# Tuning a nanobody against an Hpt domain-containing protein

The surface covered by the starting nanobody has two parts: a helical face, where small nonpolar side chains lie among charged and polar ones, and an N-terminal tail with exposed backbone. It belongs to an Hpt domain-containing protein from Myxococcia.

Target: MSERKPPIRSTQEDVPDLVQAIDRFVIGLAERIDAIQDAELQASLAELGRLAGALAGDADRLGYPGLALVARNAVSASTDGKRDAVQDAVVELTEIAQRVRQGHRGAA

Starting nanobody: DVQLQASGGGSVQAGGSLRLSCVASQNGSLSPFAGWYRQVPGSQRERVALILDRYTAFAGSVEGRFTISRDNAKNSIYLQMNNLKPEDSAVYYCRAYSEYDYWGQGTQVTVSS

The predicted pose of the binder on its target:
């Protein structure tokens, strides 16, 4: 079974005042995801929650509601100490981040 | 089209080991995401193990008993399953995900007590 996963574009991409902020966010997204992955590997759930919370806020503001939702799920899972749920959220964040890069103009 | 072929299943007594293999028909198709899922009849597939570049994740029920690896030269991933339990009996599916979501046909693992 195979299905194409569509790129994800910002819902705010046509807002001139946000263009540069969106660009910086997408460019830096891989490093933020790497940091969240590192926190999970180290079982640093408090740090993971902090990083995911900051990511969720930026994603909401910059027009990535799906990314924000998954990031908030990671915060909730980390708060509850549910490691399998945290791992599932980290995987989904990584997947969504790839689609965000694919959808952004000028992303390599 | 990319095809994933899973193999290595079989029957084993509890406490035994098996090694599953998944071979992709095209180079690079097991990146960035590849992994193993399992399913018993009547249930949803569940994640067993996932490998990205250097990040791995395991279901809590298999942590410490299973390991996952990737061999890019052979376009393959492997699941080493040690100290198998009857609860590990299932059809095991490999998955690769990038722009497309690919699934193998599955290989049966049966663990008898």
């Amino acid at each position: 079974m195979s299905e194409r996963k569509p790129p994800i574009r910002s819902t705010q991409e046509d807002v001139p005042d946000l263009v540069q902020a969106i660009d910086r966010f997408v460019i830096g997204l891989a490093e933020r995801i790497d940091a969240i992955q590192d926190a999970e590997l180290q079982a640093s759930l408090a740090e993971l929650g902090r990083l995911a919370g900051a990511l969720a806020g930026d994603a909401d503001r910059l027009g990535y509601p799906g990314l924000a939702l998954v990031a908030r799920n990671a915060v909730s899972a980390s708060t509850d100490g549910k490691r399998d749920a945290v791992q599932d959220a980290v995987v989904e964040l990584t997947e969504i981040a790839q689609r965000v890069r694919q959808g952004h103009r000028g992303a390599a | 089209d990319v095809q994933l072929q899973a193999s290595g299943g079989g029957s084993v007594q509890a406490g035994g080991s098996l090694r599953l293999s998944c071979v992709a028909s095209q180079n690079g198709s097991l990146s960035p995401f590849a992994g193993w899922y399992r399913q018993v009849p009547g249930s949803q597939r569940e994640r067993v193990a996932l490998i990205l570049d250097r990040y791995t994740a395991f279901a809590g029920s298999v942590e410490g008993r299973f390991t996952i690896s990737r061999d890019n030269a052979k376009n393959s991933i492997y699941l080493q399953m040690n100290n198998l339990k009857p609860e590990d009996s299932a059809v095991y599916y490999c998955r690769a995900y990038s722009e497309y979501d690919y699934w193998g046909q599955g290989t049966q693992v049966t663990v008898s007590s």

All structures and binding outcomes here were computed, not measured. Residues are numbered sequentially along each chain, not by an antibody scheme, and belong to the nanobody unless marked as the target's. Each candidate was made from, and compared with, the working design, meaning the best one so far.

## Phe33→Trp, Glu99→Thr, Asp101→Gly

Predicted binding was far weaker, and the starting design was kept. Phe33 in CDR1 had rested against target Val91, Thr94 and Glu95. In CDR3, Glu99 had formed a salt bridge with target Arg4, while its backbone and that of Asp101 hydrogen-bonded to the tail. Threonine lacks the charge and glycine may have loosened the loop, but the candidate could not be placed reliably enough to tell.

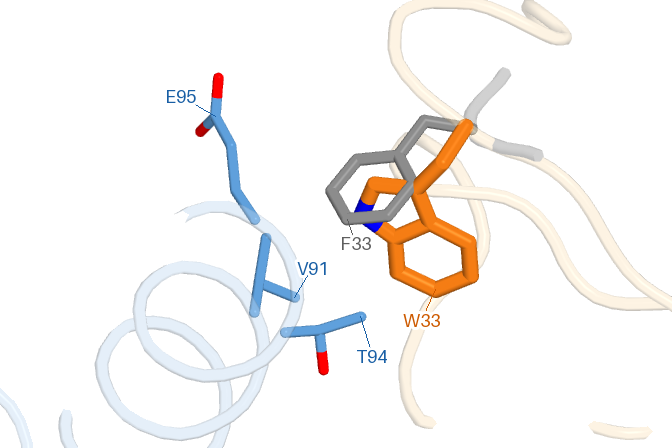
Phe33→Trp beside target Val91, Thr94 and Glu95, with the old side chain gray, the new one orange and target residues blue. The close-ups each come from a single predicted structure, whose polar contacts are dashed; the description keeps to bonds found in a majority of the models.

## Pro32→Ala, Ala57→Gly, Ala59→Leu

This candidate had weaker predicted binding and was dropped. In CDR2, Ala57 had lain against target Gln87 and Ala59 had grazed target Asp84, while Pro32 in CDR1 just reached target Gln98. Replacing proline and introducing glycine could both add flexibility, though no dependable model supported that explanation.

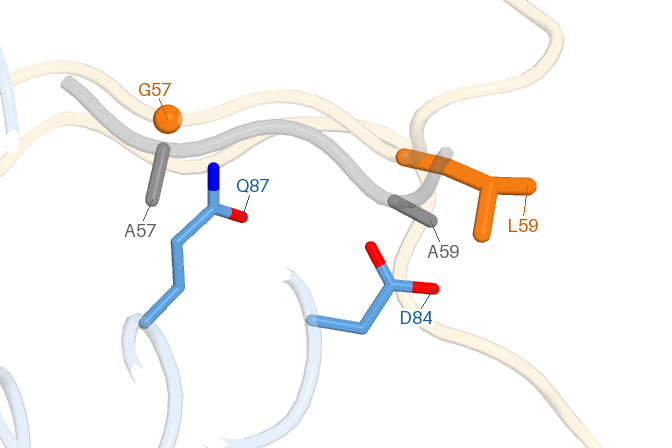
Ala57→Gly and Ala59→Leu near target Asp84 and Gln87.

## Phe33→Ala, Tyr55→Ser, Asp101→Ser

Predicted binding became much weaker, so nothing was retained. Tyr55 in CDR2 had nestled among target Gln37, Glu40, Leu41 and Val90, hydrogen-bonding to Glu40. The new binding mode was uncertain, but removing this ring together with Phe33's probably left much of the helical face uncovered.

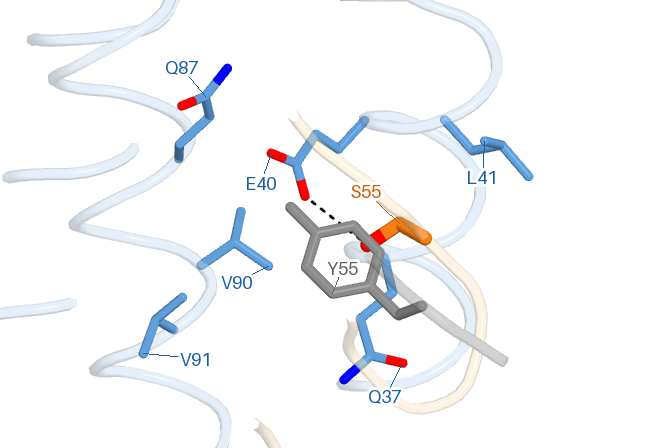
Tyr55→Ser among target Gln37, Glu40, Leu41, Val90 and Val91.

## Leu50→Tyr, Tyr55→Gln, Tyr97→Phe

The prediction was for far weaker binding, with no convincing complex, and the starting design stayed. Leu50 in CDR2 had touched target Val91, and Tyr97 in CDR3 had leaned on target Lys5 and Glu95. Glutamine at 55 can donate a hydrogen bond but lacks a broad ring, one possible cause among these changes.

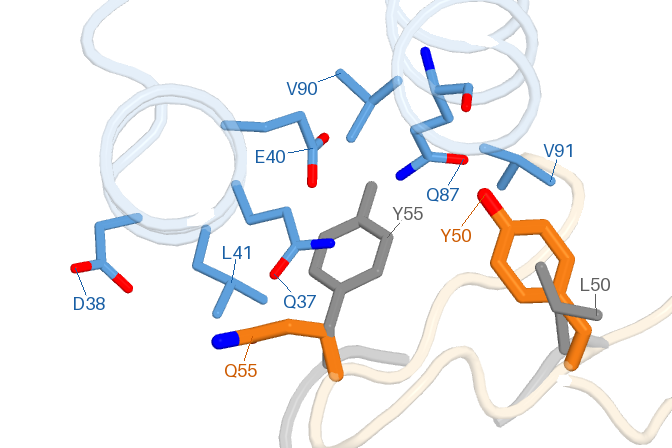
Tyr55→Gln and Leu50→Tyr, overlaid on the earlier design's pose, near target Glu40, Leu41 and Val91.

## Pro32→Met, Tyr97→Asp, Ser98→Thr

Predicted binding was stronger, and this became the working design. Asp97 traded the tyrosine's packing for a salt bridge with target Lys5, although it also sat near the like-charged target Glu95. Met32 brushed target Gln98 as proline had, Thr98 lost serine's faint contact there, and framework Arg47 gained packing against target Gln87. The salt bridge is a plausible contributor, but it was not tested alone.

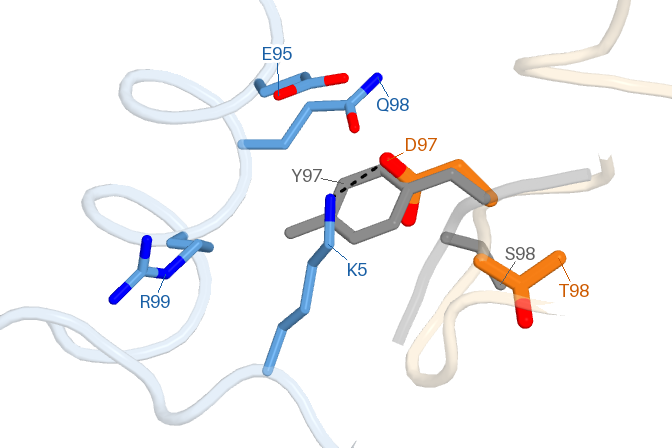
Tyr97→Asp and Ser98→Thr near target Lys5, Glu95 and Gln98.

## Ser31→Asp, Tyr55→Trp, Ala57→Leu

Predicted binding was essentially unchanged, and the substitutions were not adopted. Trp55 kept the hydrogen bond to target Glu40 and reached target Val91, but stopped packing against target Leu41. Leu57 met target Gln87 as alanine had, and position 31 in CDR1 still had no lasting contact.

Elsewhere, gains and losses may have cancelled. Arg47 reached target Val91, and the Phe58 backbone took over from Arg47 in hydrogen-bonding to target Gln87. Gly60 lost its hydrogen bond to target Asp84, and Arg54 its salt bridge with target Asp34.

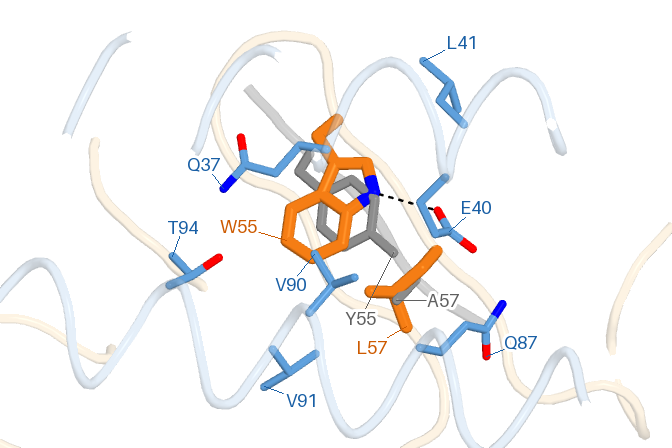
Tyr55→Trp and Ala57→Leu near target Glu40, Leu41, Gln87 and Val91.

## Ala59→Gly, Asp97→Thr, Tyr100→Asn

Much weaker binding was predicted, and the candidate was set aside without a trustworthy structure. Ala59 had been only marginally involved. Threonine, however, could not replace Asp97's charge pairing with target Lys5, and asparagine offered less surface than Tyr100 had laid against target Ser2 and Arg4. Both changes may have loosened CDR3's hold on the tail.

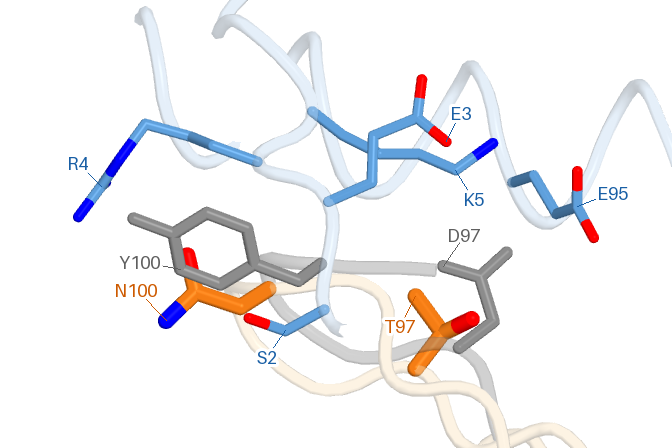
Tyr100→Asn and Asp97→Thr near target Ser2, Arg4, Lys5 and Glu95.

## Leu52→Tyr, Tyr100→His, Asp101→Asn

These substitutions made predicted binding far weaker and were discarded. Leu52 in CDR2 had sat against target Thr94, where tyrosine might be too bulky. The other changes shrank the ring lying on the tail and removed a negative charge beside target Lys5. With the pose unresolved, these possibilities could not be separated.

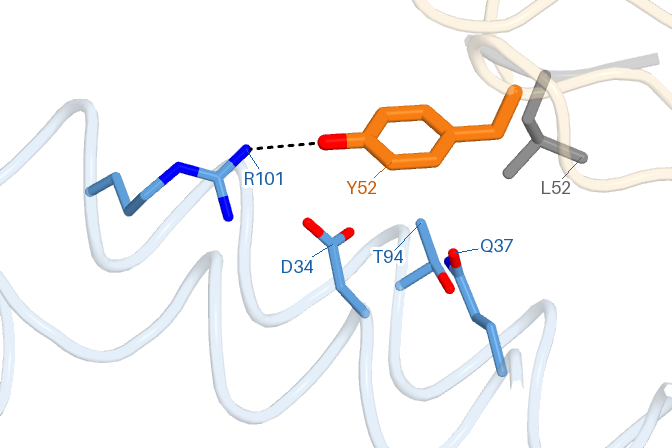
Leu52→Tyr near target Asp34, Gln37, Thr94 and Arg101.

## Tyr55→Gly, Ala59→Ser, Tyr100→Ser

The working design stayed, as predicted binding was far weaker. Alongside a small change at the interface edge, this candidate stripped a ring from both the helical face and the tail. Lost packing is a likely explanation, although no reliable complex emerged.

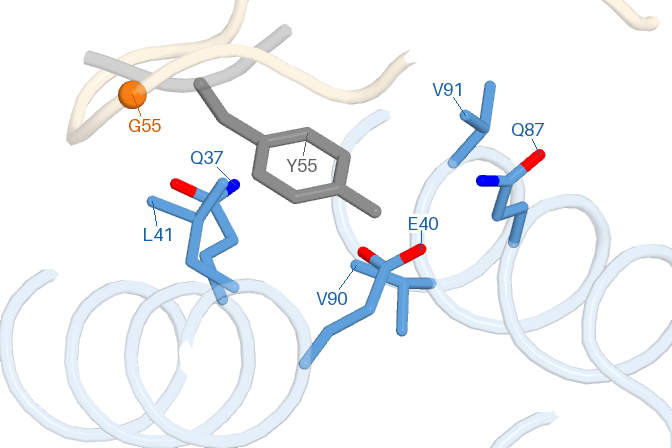
Tyr55→Gly among target Gln37, Glu40, Leu41 and Val90.

## Leu50→Trp, Arg95→Lys, Asp101→Leu

Predicted binding was weaker, and the candidate went no further. Trp50 still touched target Val91. Leu101 kept both the packing on target Lys5 and the hydrogen bond to target Glu3, which runs between backbones and needs no particular side chain. In CDR3, Lys95 failed to reproduce arginine's salt bridge with target Glu95, perhaps because its reach is shorter. Arg47 also stopped packing against target Gln87.

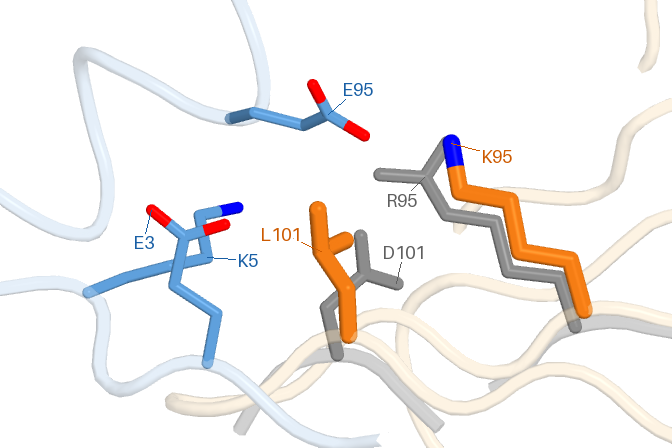
Asp101→Leu and Arg95→Lys near target Glu3, Lys5 and Glu95.

## Tyr55→His, Asp97→Gln, Tyr102→Ser

Binding was predicted to be much weaker, so none of these was kept. Histidine offered a smaller, more polar ring beside target Leu41 and Val90, glutamine had no charge for target Lys5, and serine removed the CDR3 ring that had covered target Ser2. The model was too uncertain to show which mattered.

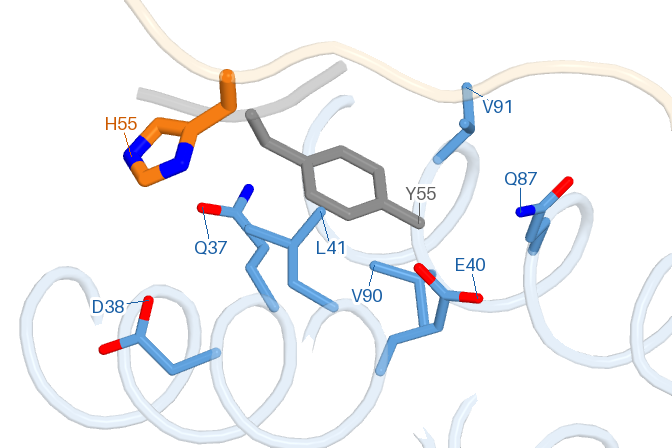
Tyr55→His, overlaid on the earlier design's pose, near target Gln37, Glu40, Leu41 and Val90.

## Phe33→Ala, Phe58→Tyr, Asp97→Tyr

The result was weaker predicted binding, leaving the working design in place. Ala33 no longer reached target Thr94 or Glu95, and the restored Tyr97 rested on target Val91 with no salt bridge to target Lys5. Tyr58 in CDR2 skimmed target Asp84 and Gln87 just as phenylalanine had, so the changes at 33 and 97 seem the likelier causes.

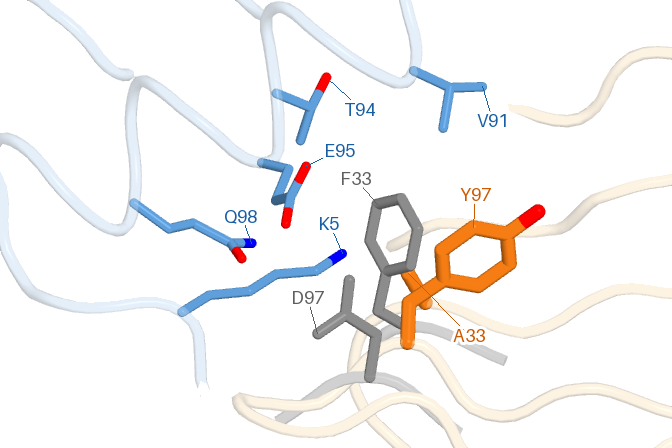
Asp97→Tyr and Phe33→Ala near target Lys5, Val91, Thr94 and Glu95.

## Leu52→Val, Tyr55→Trp, Thr56→Val

Stronger binding was predicted, and all three CDR2 substitutions entered the working design. This time Trp55 retained tyrosine's packing and its hydrogen bond to target Glu40 while adding target Val91. Val52 only grazed target Gln37 and Thr94, Val56 remained at the fringe of target Leu41, and Arg54 lost its salt bridge with target Asp34. Since tryptophan had brought no net gain in different company, the smaller residue at 52 may have helped it settle.

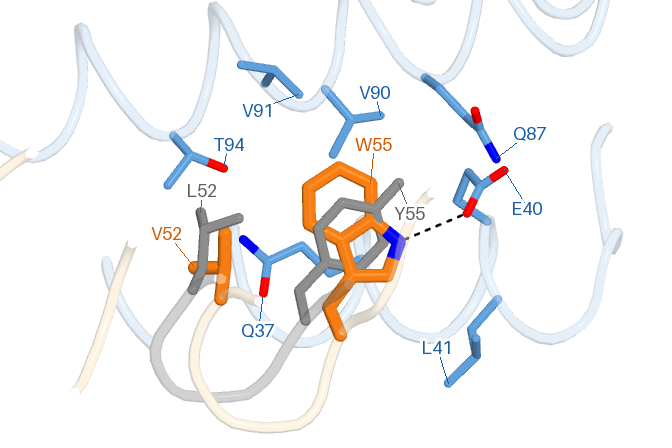
Tyr55→Trp and Leu52→Val near target Glu40, Leu41, Val91 and Thr94.

## Ser29→Val, Ser31→Asp, Ala57→Leu

Predicted binding grew stronger, and this candidate became the working design. The contacts did little to explain why. Neither CDR1 position touched the target consistently, and Leu57 kept alanine's partner, target Gln87. Asp101 regained its backbone hydrogen bond to target Glu3, while Glu99 stopped packing against target Arg4.

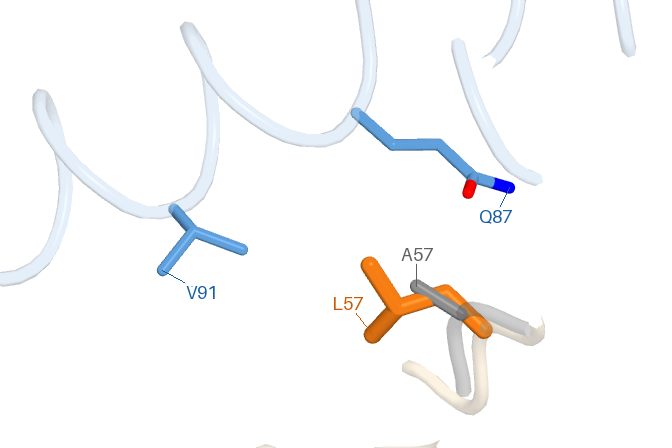
Ala57→Leu beside target Gln87 and Val91.

## Trp55→Val, Glu99→Leu, Tyr100→Asp

This combination gave far weaker predicted binding and was rejected. Valine could offer neither tryptophan's breadth nor its hydrogen bond. Glu99 had touched target Gln102 and paired with the backbone of target Lys5, and Tyr100 had covered target Ser2, Glu3 and Arg4. Both parts of the interface may have suffered, but the pose was indeterminate.

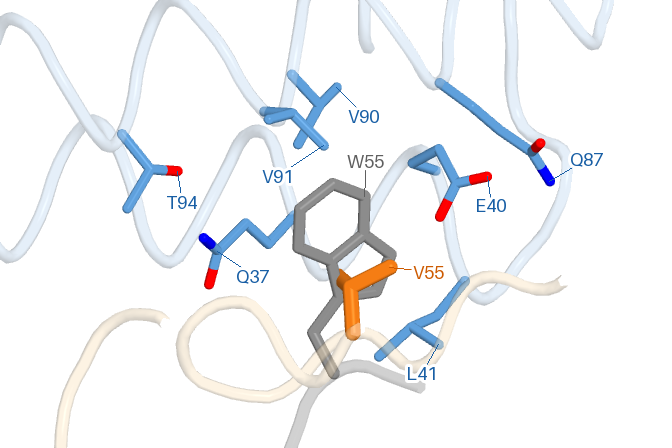
Trp55→Val among target Gln37, Glu40, Leu41, Val90 and Val91.

## Gly28→Asn, Trp55→Thr, Glu99→Leu

Predicted binding was again much weaker, and the working design stood. Gly28 in CDR1 had made no lasting contact. Keeping Tyr100 did not yield a credible complex, which suggested the lost ring at 55 or the leucine at 99, both shared with the previous candidate.

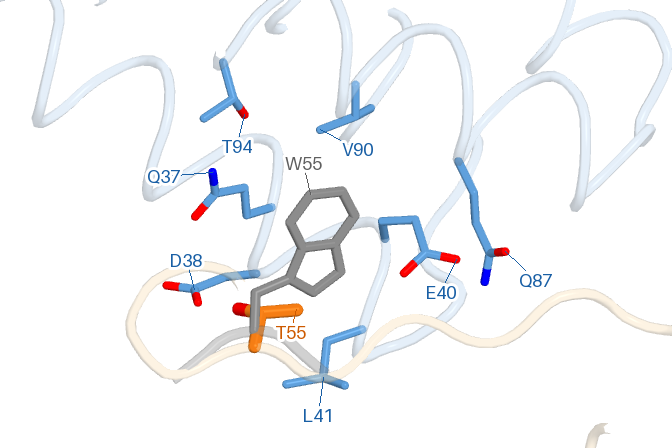
Trp55→Thr, overlaid on the earlier design's pose, near target Gln37, Glu40, Leu41 and Val90.

## Arg54→Phe, Arg95→Asn, Tyr102→Thr

The candidate's predicted binding was far weaker, and it was not carried forward. Arg54 in CDR2 had only brushed target Leu41, whereas Arg95 had paired with target Glu95 and Tyr102 had covered target Ser2. Losing that charge and ring could explain the outcome, though no secure pose was available to check.

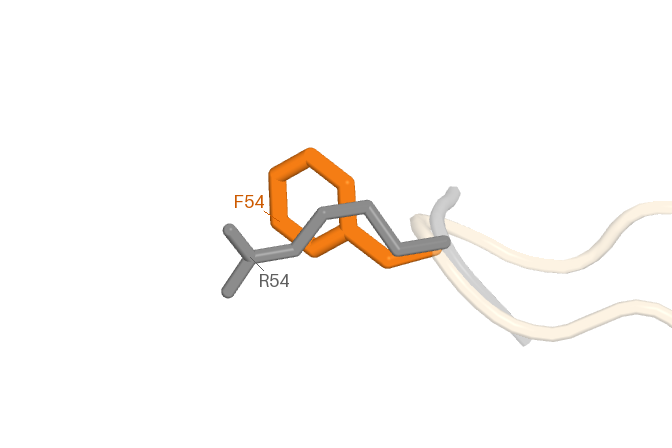
Arg54→Phe, overlaid on the earlier design's pose, with no target residue close enough to be drawn.

## The resulting design

The best design carried Ser29→Val, Ser31→Asp, Pro32→Met, Leu52→Val, Tyr55→Trp, Thr56→Val, Ala57→Leu, Tyr97→Asp and Ser98→Thr. Its interface was confidently modelled, and its predicted binding was far stronger than the starting nanobody's.

Final sequence: DVQLQASGGGSVQAGGSLRLSCVASQNGVLDMFAGWYRQVPGSQRERVALIVDRWVLFAGSVEGRFTISRDNAKNSIYLQMNNLKPEDSAVYYCRADTEYDYWGQGTQVTVSS

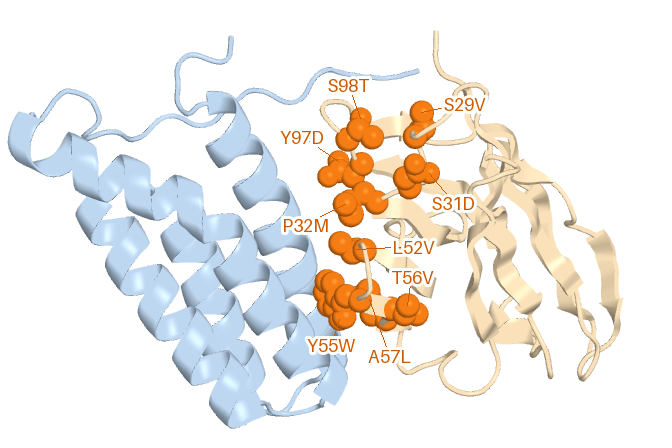
The whole final complex, with the target pale blue, the nanobody pale orange and side chains that differ from the start as orange spheres.

## What this target wants from a binder

Because substitutions always came in groups, preferences at single positions remain inferences.

On the helical face, the predictions favored a large aromatic hydrogen-bond donor at 55, tryptophan or tyrosine, covering target Leu41 and Val90 and bonding to target Glu40. Phe33 and Leu50 supplied nonpolar packing around target Val91, and Leu57 lay against target Gln87. Arg95 paired with target Glu95. Framework Arg47 and Glu63, never varied, paired with target Asp88 and Arg83, respectively.

Along the tail, the predictions favored an acidic residue at 97 facing target Lys5, with tyrosines at 100 and 102 lying on the target's first residues. The backbone at 98, 99 and 101 hydrogen-bonded to target Lys5 and Glu3, so that loop's shape appears worth preserving.

The changes to avoid are smaller side chains at 33, 55, 100 or 102, replacement of Arg95 even by lysine, and loss of the negative charge at 97, 99 or 101. Every candidate containing one of these had weaker predicted binding.